The starting design was an 84-residue helical minibinder that lay with its first and third helices against a cupin type-2 domain-containing protein from Edaphobacter.

Target sequence: MATPHDHAEHEPVTPESSLTLDLFGSLITFQVRSAETEGAYAILEAAVPPGRAKVLMHSHAAAETFQILDGEFEFHAVRDGQVSVFRASAGDMVHMPPNVPHGYRNVAKEVSSFQTVVAPGSMEGYFLELGMPTAATRPTKPTAPDLELLGTVGEKYGVALYEE

Starting binder: SKRSGKFTPRKAYEDAFRLGVKFQAGEMDDEDLEEVREIIEELEEYEREHGDAEDNESFRLAKAWSERLVRFYEAEKRERERRR

Folding the sequences together gives this model.
Amino acid sequence: MATPHDHAEHEPVTPESSLTLDLFGSLITFQVRSAETEGAYAILEAAVPPGRAKVLMHSHAAAETFQILDGEFEFHAVRDGQVSVFRASAGDMVHMPPNVPHGYRNVAKEVSSFQTVVAPGSMEGYFLELGMPTAATRPTKPTAPDLELLGTVGEKYGVALYEE
Amino acid sequence: SKRSGKFTPRKAYEDAFRLGVKFQAGEMDDEDLEEVREIIEELEEYEREHGDAEDNESFRLAKAWSERLVRFYEAEKRERERRR
């Protein structure tokens, strides 16, 4: 006689040894992969070096919520046709609804970091395919974005870039 | 270095990661580039044999990183030759 019901296994989701990629000088660590949430969301952490002045603006259907962990960022967002520029520092949260054009830059003198939740989780693919494997544990110098790569991967993941 | 052993998408992922780390460290050379090209050929063959290749994450990432490594390495090599 089979046991009619065993407890479902809802063990805590533990991040695997996290994957870290270099994304134009920032280090992106994939904390919760889309597969771990059945596509609902993914969670990434970014360590962003100082010194990059230009904000690269993009938009995508995935919603994105940034929790600032350390340092300070300048965020740009376009809402109702108006450009908003504001600062966010450790402890602050910044939410970008679907399709809001946005970007950021590190305004501190040292590395600044955030954790971001992207929903749906398939958006992680954009960052996975843009990044490069690295053994680095912290960023040292920003590198120029590869606009051709950004365009190609952006089309695959529905990410639009904005030029100024 | 020459590739040996049975191909799997996971193996390609691991090798592309290692070569990407080597590239980012400035240690990649022409022999490494040849290994990357071999990985790309193996991924293409896998894709021809498996209609669901793009469902495999190791396949997707190995392909993305390998194709990029070729482009980045060749661009850096061309830049070095221009400075001579």

All structures and outcomes here came from computational prediction, with no measurement of binding.

From the binder's first helix, Phe17, Val21, Phe23 and Gln24 covered the target's loop from Met132 to Thr134. From the third, Leu61, Ala64 and Leu69 rested on the target's Leu128, Glu129 and Met132, respectively, while Trp65 and Arg68 combined packing with hydrogen bonds to the target backbone. On either side, the binder's Glu57 and Arg71 formed salt bridges with the target's Arg33 and Asp146.

The first trial changed glutamate 54 to alanine and ranked about the same as the start, which remained the working design. This binder loop residue had only grazed the target's Lys156, so alanine apparently gave up little by losing touch.

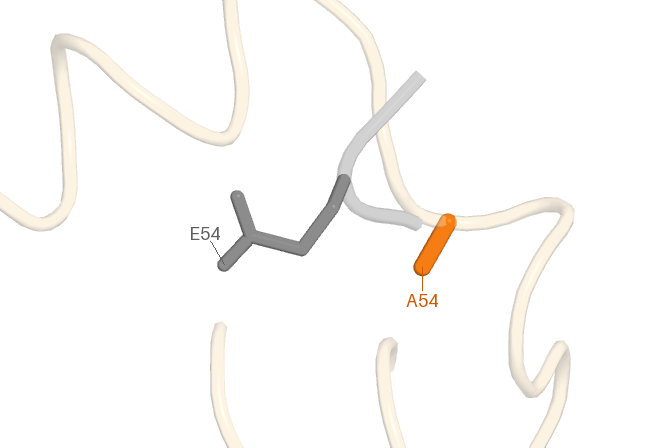
Glutamate 54 to alanine, with no target residue near enough to draw; close-ups show the old side chain in gray, the new in orange and target residues in blue. Only one of the repeated predictions is pictured each time, with dashes for its possible hydrogen bonds; the description keeps to bonds found in a majority of the models.

Changing tyrosine 13 to aspartate and glutamate 57 to arginine made predicted binding much weaker. Asp13 lost a faint contact with the target's Leu19. Arg57 paired with the target's Glu124 but put a positive charge beside Arg33, the former salt-bridge partner. The pose shifted, and the binder's Trp65 left the target's Leu21. The charge reversal was a plausible cause, though it was not tested alone.

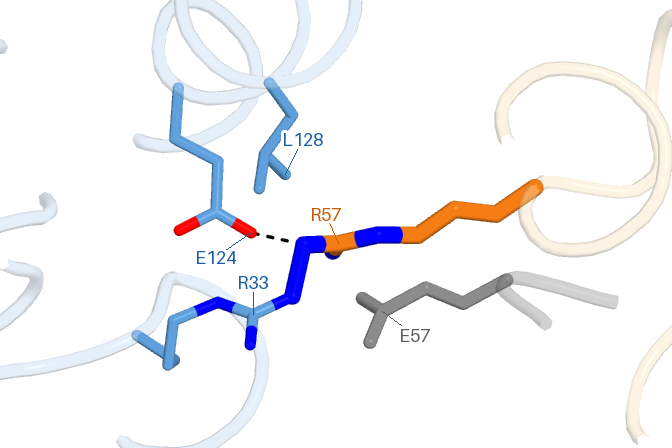
Glutamate 57 to arginine, with target Arg33, Glu124 and Leu128.

With tyrosine 13 to arginine and glutamate 57 to isoleucine, the design ranked far worse. Arg13 brushed the target's Leu19 as tyrosine had, while uncharged Ile57 could make no salt bridge to Arg33. The binder's Leu61 gained packing on the target's Glu129, but Arg68 lost it on Met132. The missing charge pair again seemed a likely cost.

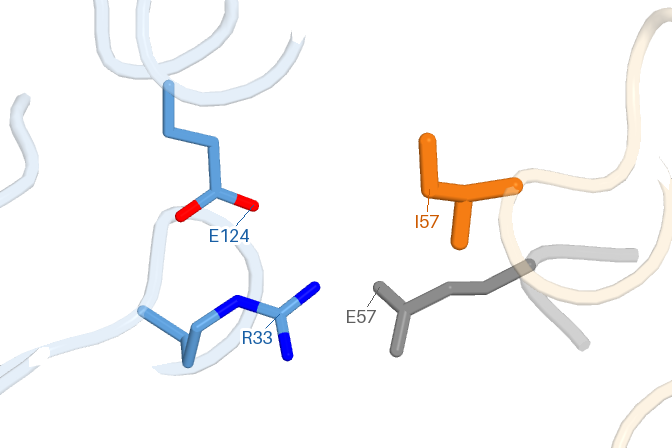
Glutamate 57 to isoleucine, with target Arg33 and Glu124.

Predicted affinity decreased sharply with glutamate 57 to aspartate and arginine 68 to leucine. The complex could not be placed reliably, so the new contacts were unknown. Aspartate has less reach than glutamate, and branched leucine has neither arginine's length nor its hydrogen-bond donors; either mutation could have contributed.

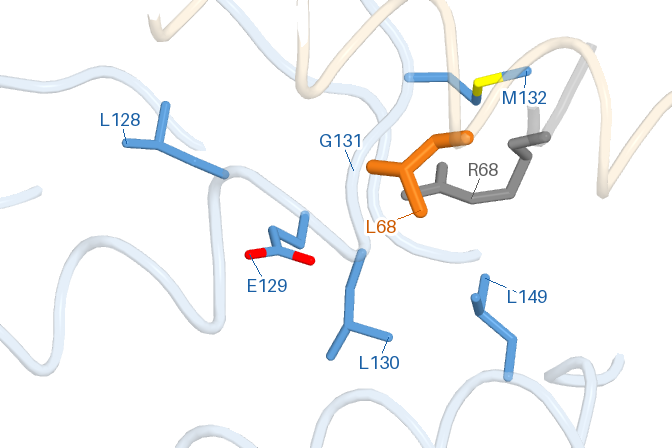
Arginine 68 to leucine, with target Leu128 through Met132 and Leu149.

Glutamate 54 to isoleucine left predicted binding essentially unchanged. Like alanine, isoleucine gave up the marginal contact with the target's Lys156, and the starting sequence was kept.

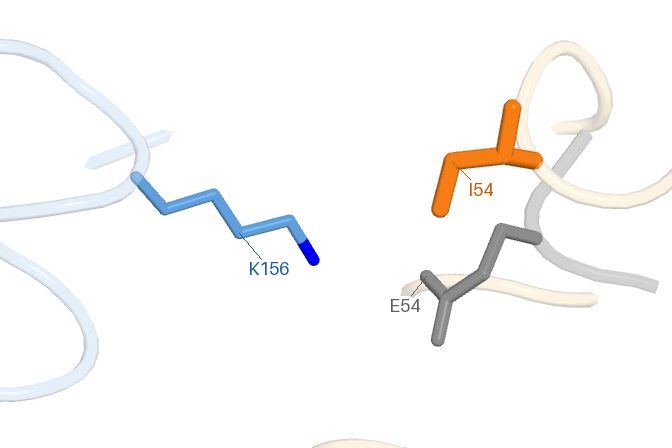
Glutamate 54 to isoleucine, with target Lys156.

Glutamine 24 to phenylalanine, in the first helix, ranked worse. The glutamine had packed against the target's Met132, whereas the ring lay against Asp22. Trading a nonpolar neighbour for a carboxylate was probably a poor exchange for an aromatic side chain.

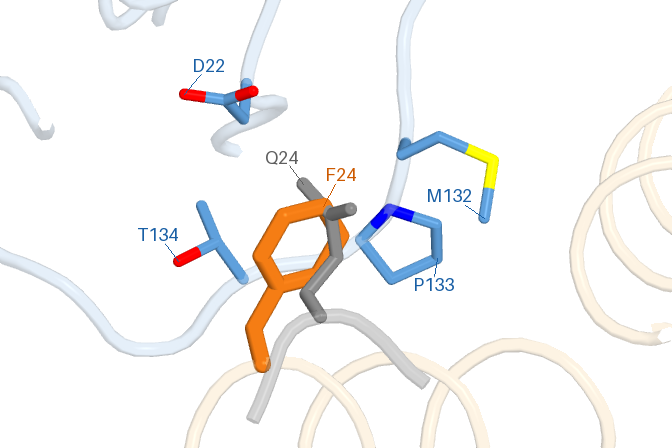
Glutamine 24 to phenylalanine, with target Asp22, Met132, Pro133 and Thr134.

Predicted binding was far weaker after tryptophan 65 to phenylalanine. The smaller ring still packed on the target's Leu21 and Pro133, but without the indole NH it could not hydrogen bond to the backbone of Leu128 and Gly131. The binder's Gln24 also left Met132, and a new salt bridge from Arg71 to the target's Glu148 did not compensate. Aromatic packing alone appeared insufficient here.

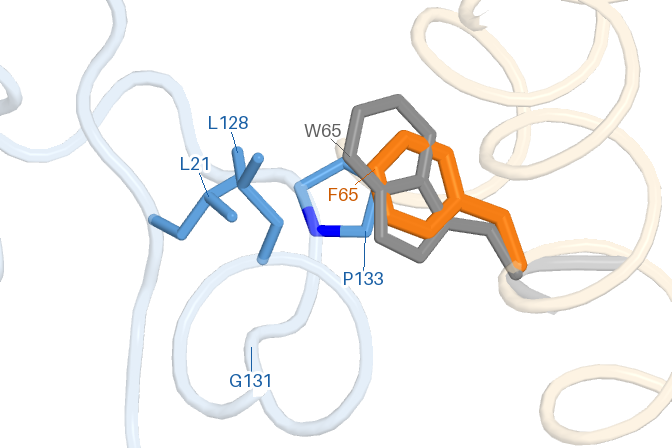
Tryptophan 65 to phenylalanine, with target Leu21, Leu128, Gly131 and Pro133.

Phenylalanine 17 to histidine together with arginine 71 to lysine ranked better, and this became the working design. His17 kept the packing on the target's Pro133 but released Leu19, while Lys71 preserved the salt bridge to Asp146. The binder's Gln24 gained contact with the target's Thr134. A smaller, more polar ring may have let the first helix settle against this loop, but the trial could not separate the two mutations.

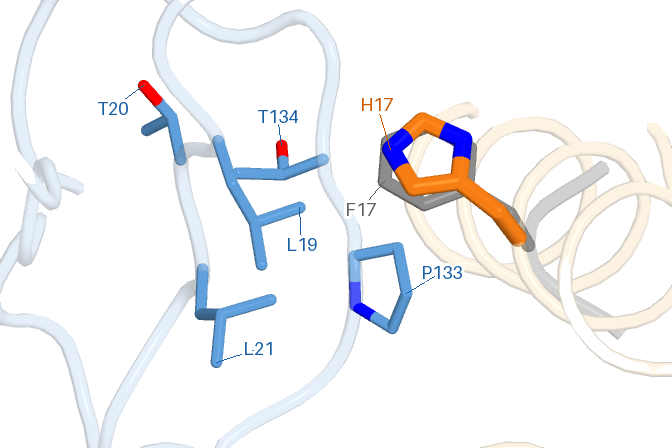
Phenylalanine 17 to histidine, with target Leu19, Thr20, Leu21, Pro133 and Thr134.

Alanine 64 to lysine with lysine 71 to asparagine greatly decreased predicted affinity. Alanine had packed against the target's Glu129; the long lysine only skimmed Glu129 and Leu149. Neutral Asn71 lost the salt bridge to Asp146. The binder's Trp65 gained contact with Met132 as Gln24 lost it, and a salt bridge that the working design made from Glu54 to the target's Lys156 disappeared. Both poorer fit and lost charge may have mattered.

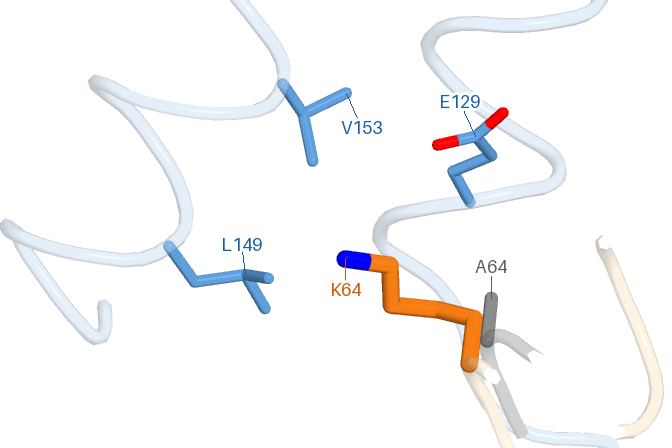
Alanine 64 to lysine, with target Glu129, Leu149 and Val153.

The next trial, glutamine 24 to arginine with alanine 64 to histidine, ranked much worse. Arg24 left the target's Met132 and Thr134 for a salt bridge with Asp22. His64 packed on Glu129 and hydrogen bonded to its backbone. However, the binder's Trp65 lost its bond to the target's Leu128, Arg68 left Leu149, and Glu54 parted from Lys156. The new polar contacts seemed to come at the expense of more useful ones.

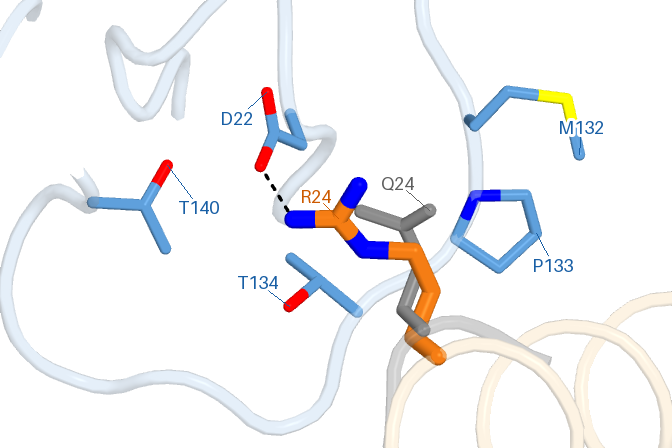
Glutamine 24 to arginine, with target Asp22, Met132, Pro133, Thr134 and Thr140.

Tyrosine 13 to methionine with alanine 64 to histidine gave far weaker predicted binding. Met13 made no lasting contact, and His64 engaged the target's Glu129 as before. The binder's Gln24 gained a hydrogen bond to Thr134 but left Met132, while Trp65 and Glu54 again lost their links to the target's Leu128 and Lys156. These repeated losses suggested that bulk at position 64 disturbed the seating of the third helix.

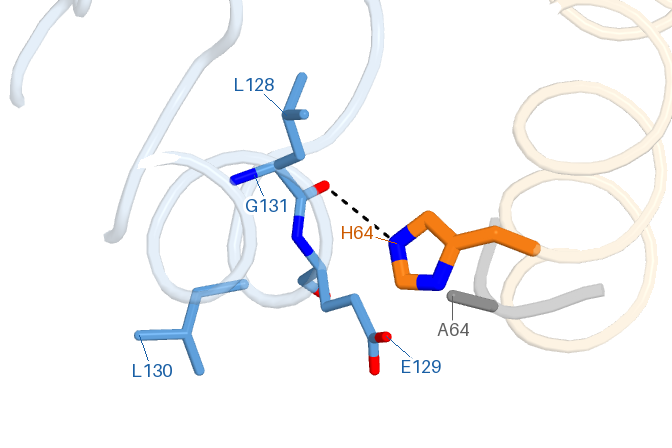
Alanine 64 to histidine, with target Leu128 through Gly131.

Tyrosine 13 to tryptophan ranked level with the working design and was not kept. The larger ring exchanged a glancing contact with the target's Leu19 for packing on Pro15, with no evident benefit.

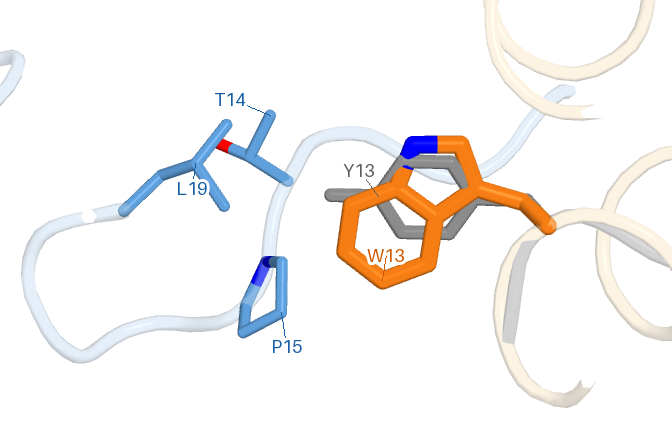
Tyrosine 13 to tryptophan, with target Thr14, Pro15 and Leu19.

Predicted affinity held about steady with glycine 20 to alanine and aspartate 55 to glycine, and neither was retained. The added methyl at position 20 packed on the target's Pro133, which glycine had hardly reached, but the binder's Trp65 lost contact with Leu21, perhaps cancelling the gain. Loop position 55 stayed clear of the target.

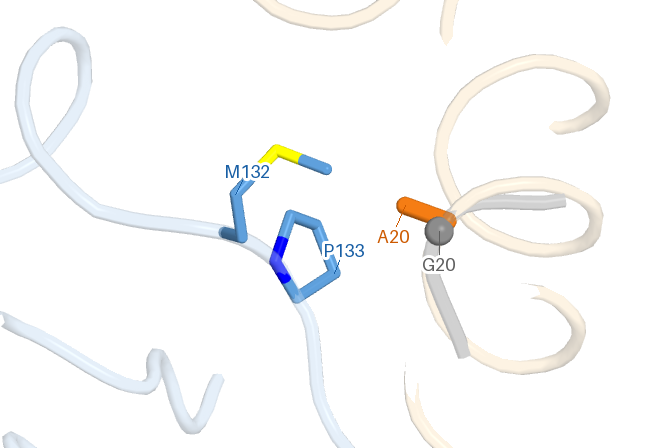
Glycine 20 to alanine, with target Met132 and Pro133.

Reverting lysine 71 to arginine made no appreciable difference to the ranking, so lysine stayed. Arginine paired with both Asp146 and Glu148 on the target, yet either positive residue seemed adequate. This pointed to His17 as the main source of the earlier improvement.

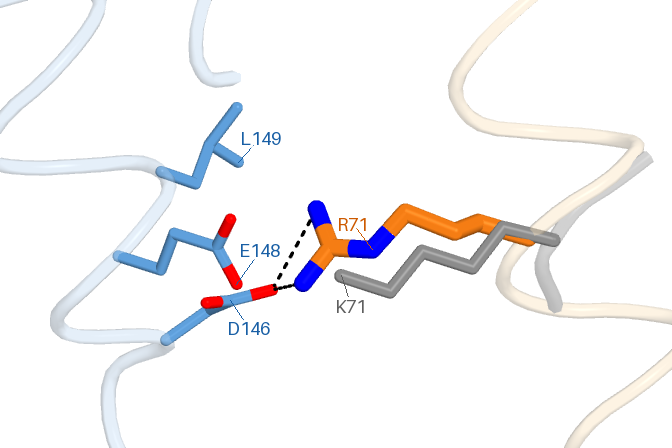
Lysine 71 to arginine, with target Asp146, Glu148 and Leu149.

Leucine 61 to phenylalanine with leucine 69 to phenylalanine ranked far worse. Phe61 spread from the target's Leu128 onto Gly125 and Glu129, Phe69 from Met132 onto Pro133, and the binder's Phe23 regained contact with Met132. These added contacts did not explain the decline, although rigid rings may have fitted less comfortably than leucines.

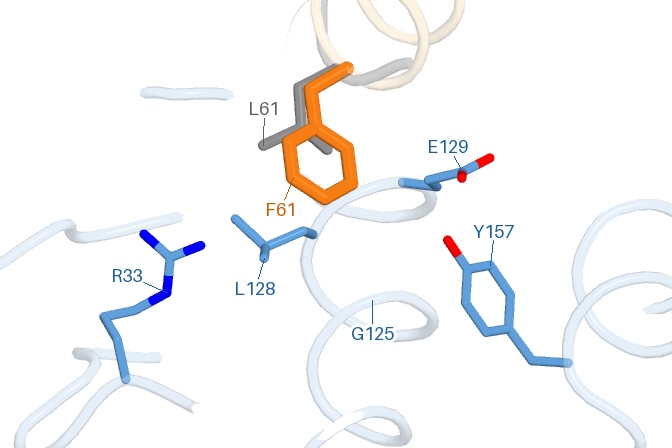
Leucine 61 to phenylalanine, with target Arg33, Gly125, Leu128, Glu129 and Tyr157.

Phenylalanine 72 to tyrosine increased predicted affinity and was carried into the working design. Phenylalanine at this third-helix position had packed on the target's Met132; tyrosine instead packed against Asp146 and hydrogen bonded to it. The binder's Lys71 also gained a salt bridge to Glu148. The hydroxyl probably gave the ring a way to engage this acidic patch.

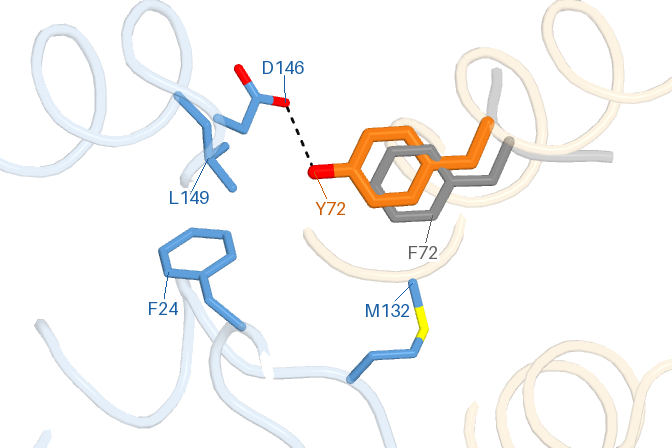
Phenylalanine 72 to tyrosine, with target Phe24, Met132, Asp146 and Leu149.

Aspartate 29 to threonine with isoleucine 40 to valine ranked about the same and was set aside. These positions, in a binder loop and the second helix, had no stable contact with the target before or after.

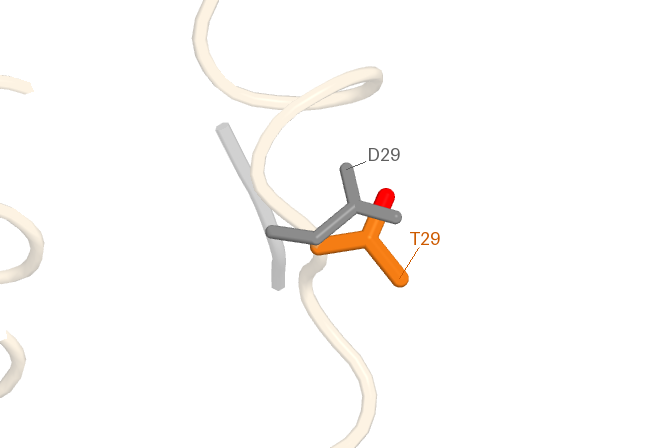
Aspartate 29 to threonine, with no target residue near enough to draw.

Aspartate 55 to glutamate with arginine 68 to methionine left predicted binding much as it was, and the working design stood. Position 55 remained away from the target. Met68 lost arginine's backbone hydrogen bonds and its contact with Met132, but packed on the target's Leu130, Gly131 and Leu149. The binder's Val21 gained a backbone hydrogen bond with Pro133, and Arg60 a salt bridge with Glu129. Arginine's hydrogen bonds thus appeared replaceable when a long, flexible side chain kept the packing and other contacts formed.

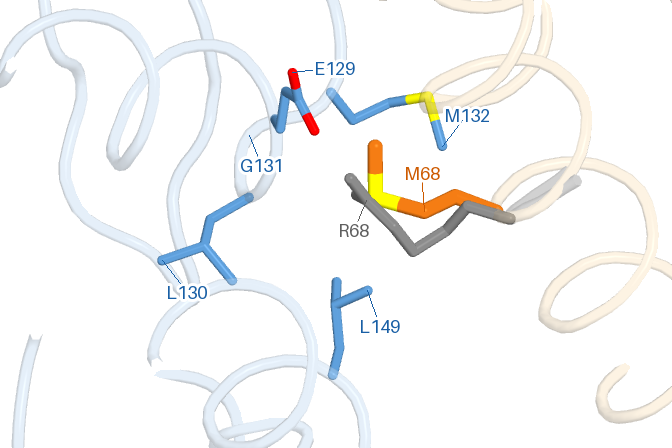
Arginine 68 to methionine, with target Glu129 through Met132 and Leu149.

The best design carried phenylalanine 17 to histidine, arginine 71 to lysine and phenylalanine 72 to tyrosine. It ranked far better than the start, and its interface was predicted with confidence.

Final binder: SKRSGKFTPRKAYEDAHRLGVKFQAGEMDDEDLEEVREIIEELEEYEREHGDAEDNESFRLAKAWSERLVKYYEAEKRERERRR

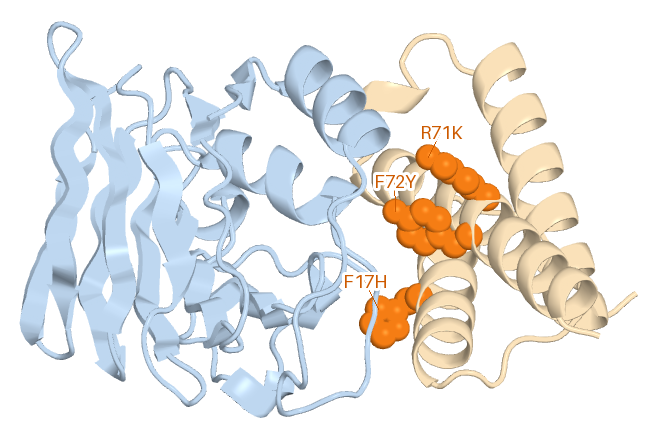
The whole final complex, with the target in pale blue, the binder in pale orange and the side chains that differ from the start as orange spheres.

Overall, the predictions favored a binder fitted closely around the target's Leu128 to Thr134. The clearest requirement was tryptophan at binder position 65, offering both a broad ring and a backbone hydrogen-bond donor. Around it, they favored a small residue at 64, leucines at 61 and 69, and a long, flexible side chain at 68, with His17, Val21 and Gln24 covering the target's Met132 to Thr134. At the edges, they favored glutamate at 57 facing the target's Arg33, and a positive charge at 71 with tyrosine at 72 facing Asp146 and Glu148.

The predictions disfavored phenylalanine at 65 and large side chains at 24 that turned toward the target's Asp22. Bulk at 64, paired rings at 61 and 69, replacement of Glu57 and loss of the charge at 71 also looked best avoided, though that evidence came only from combined mutations. Extra contacts alone were a poor guide to predicted affinity.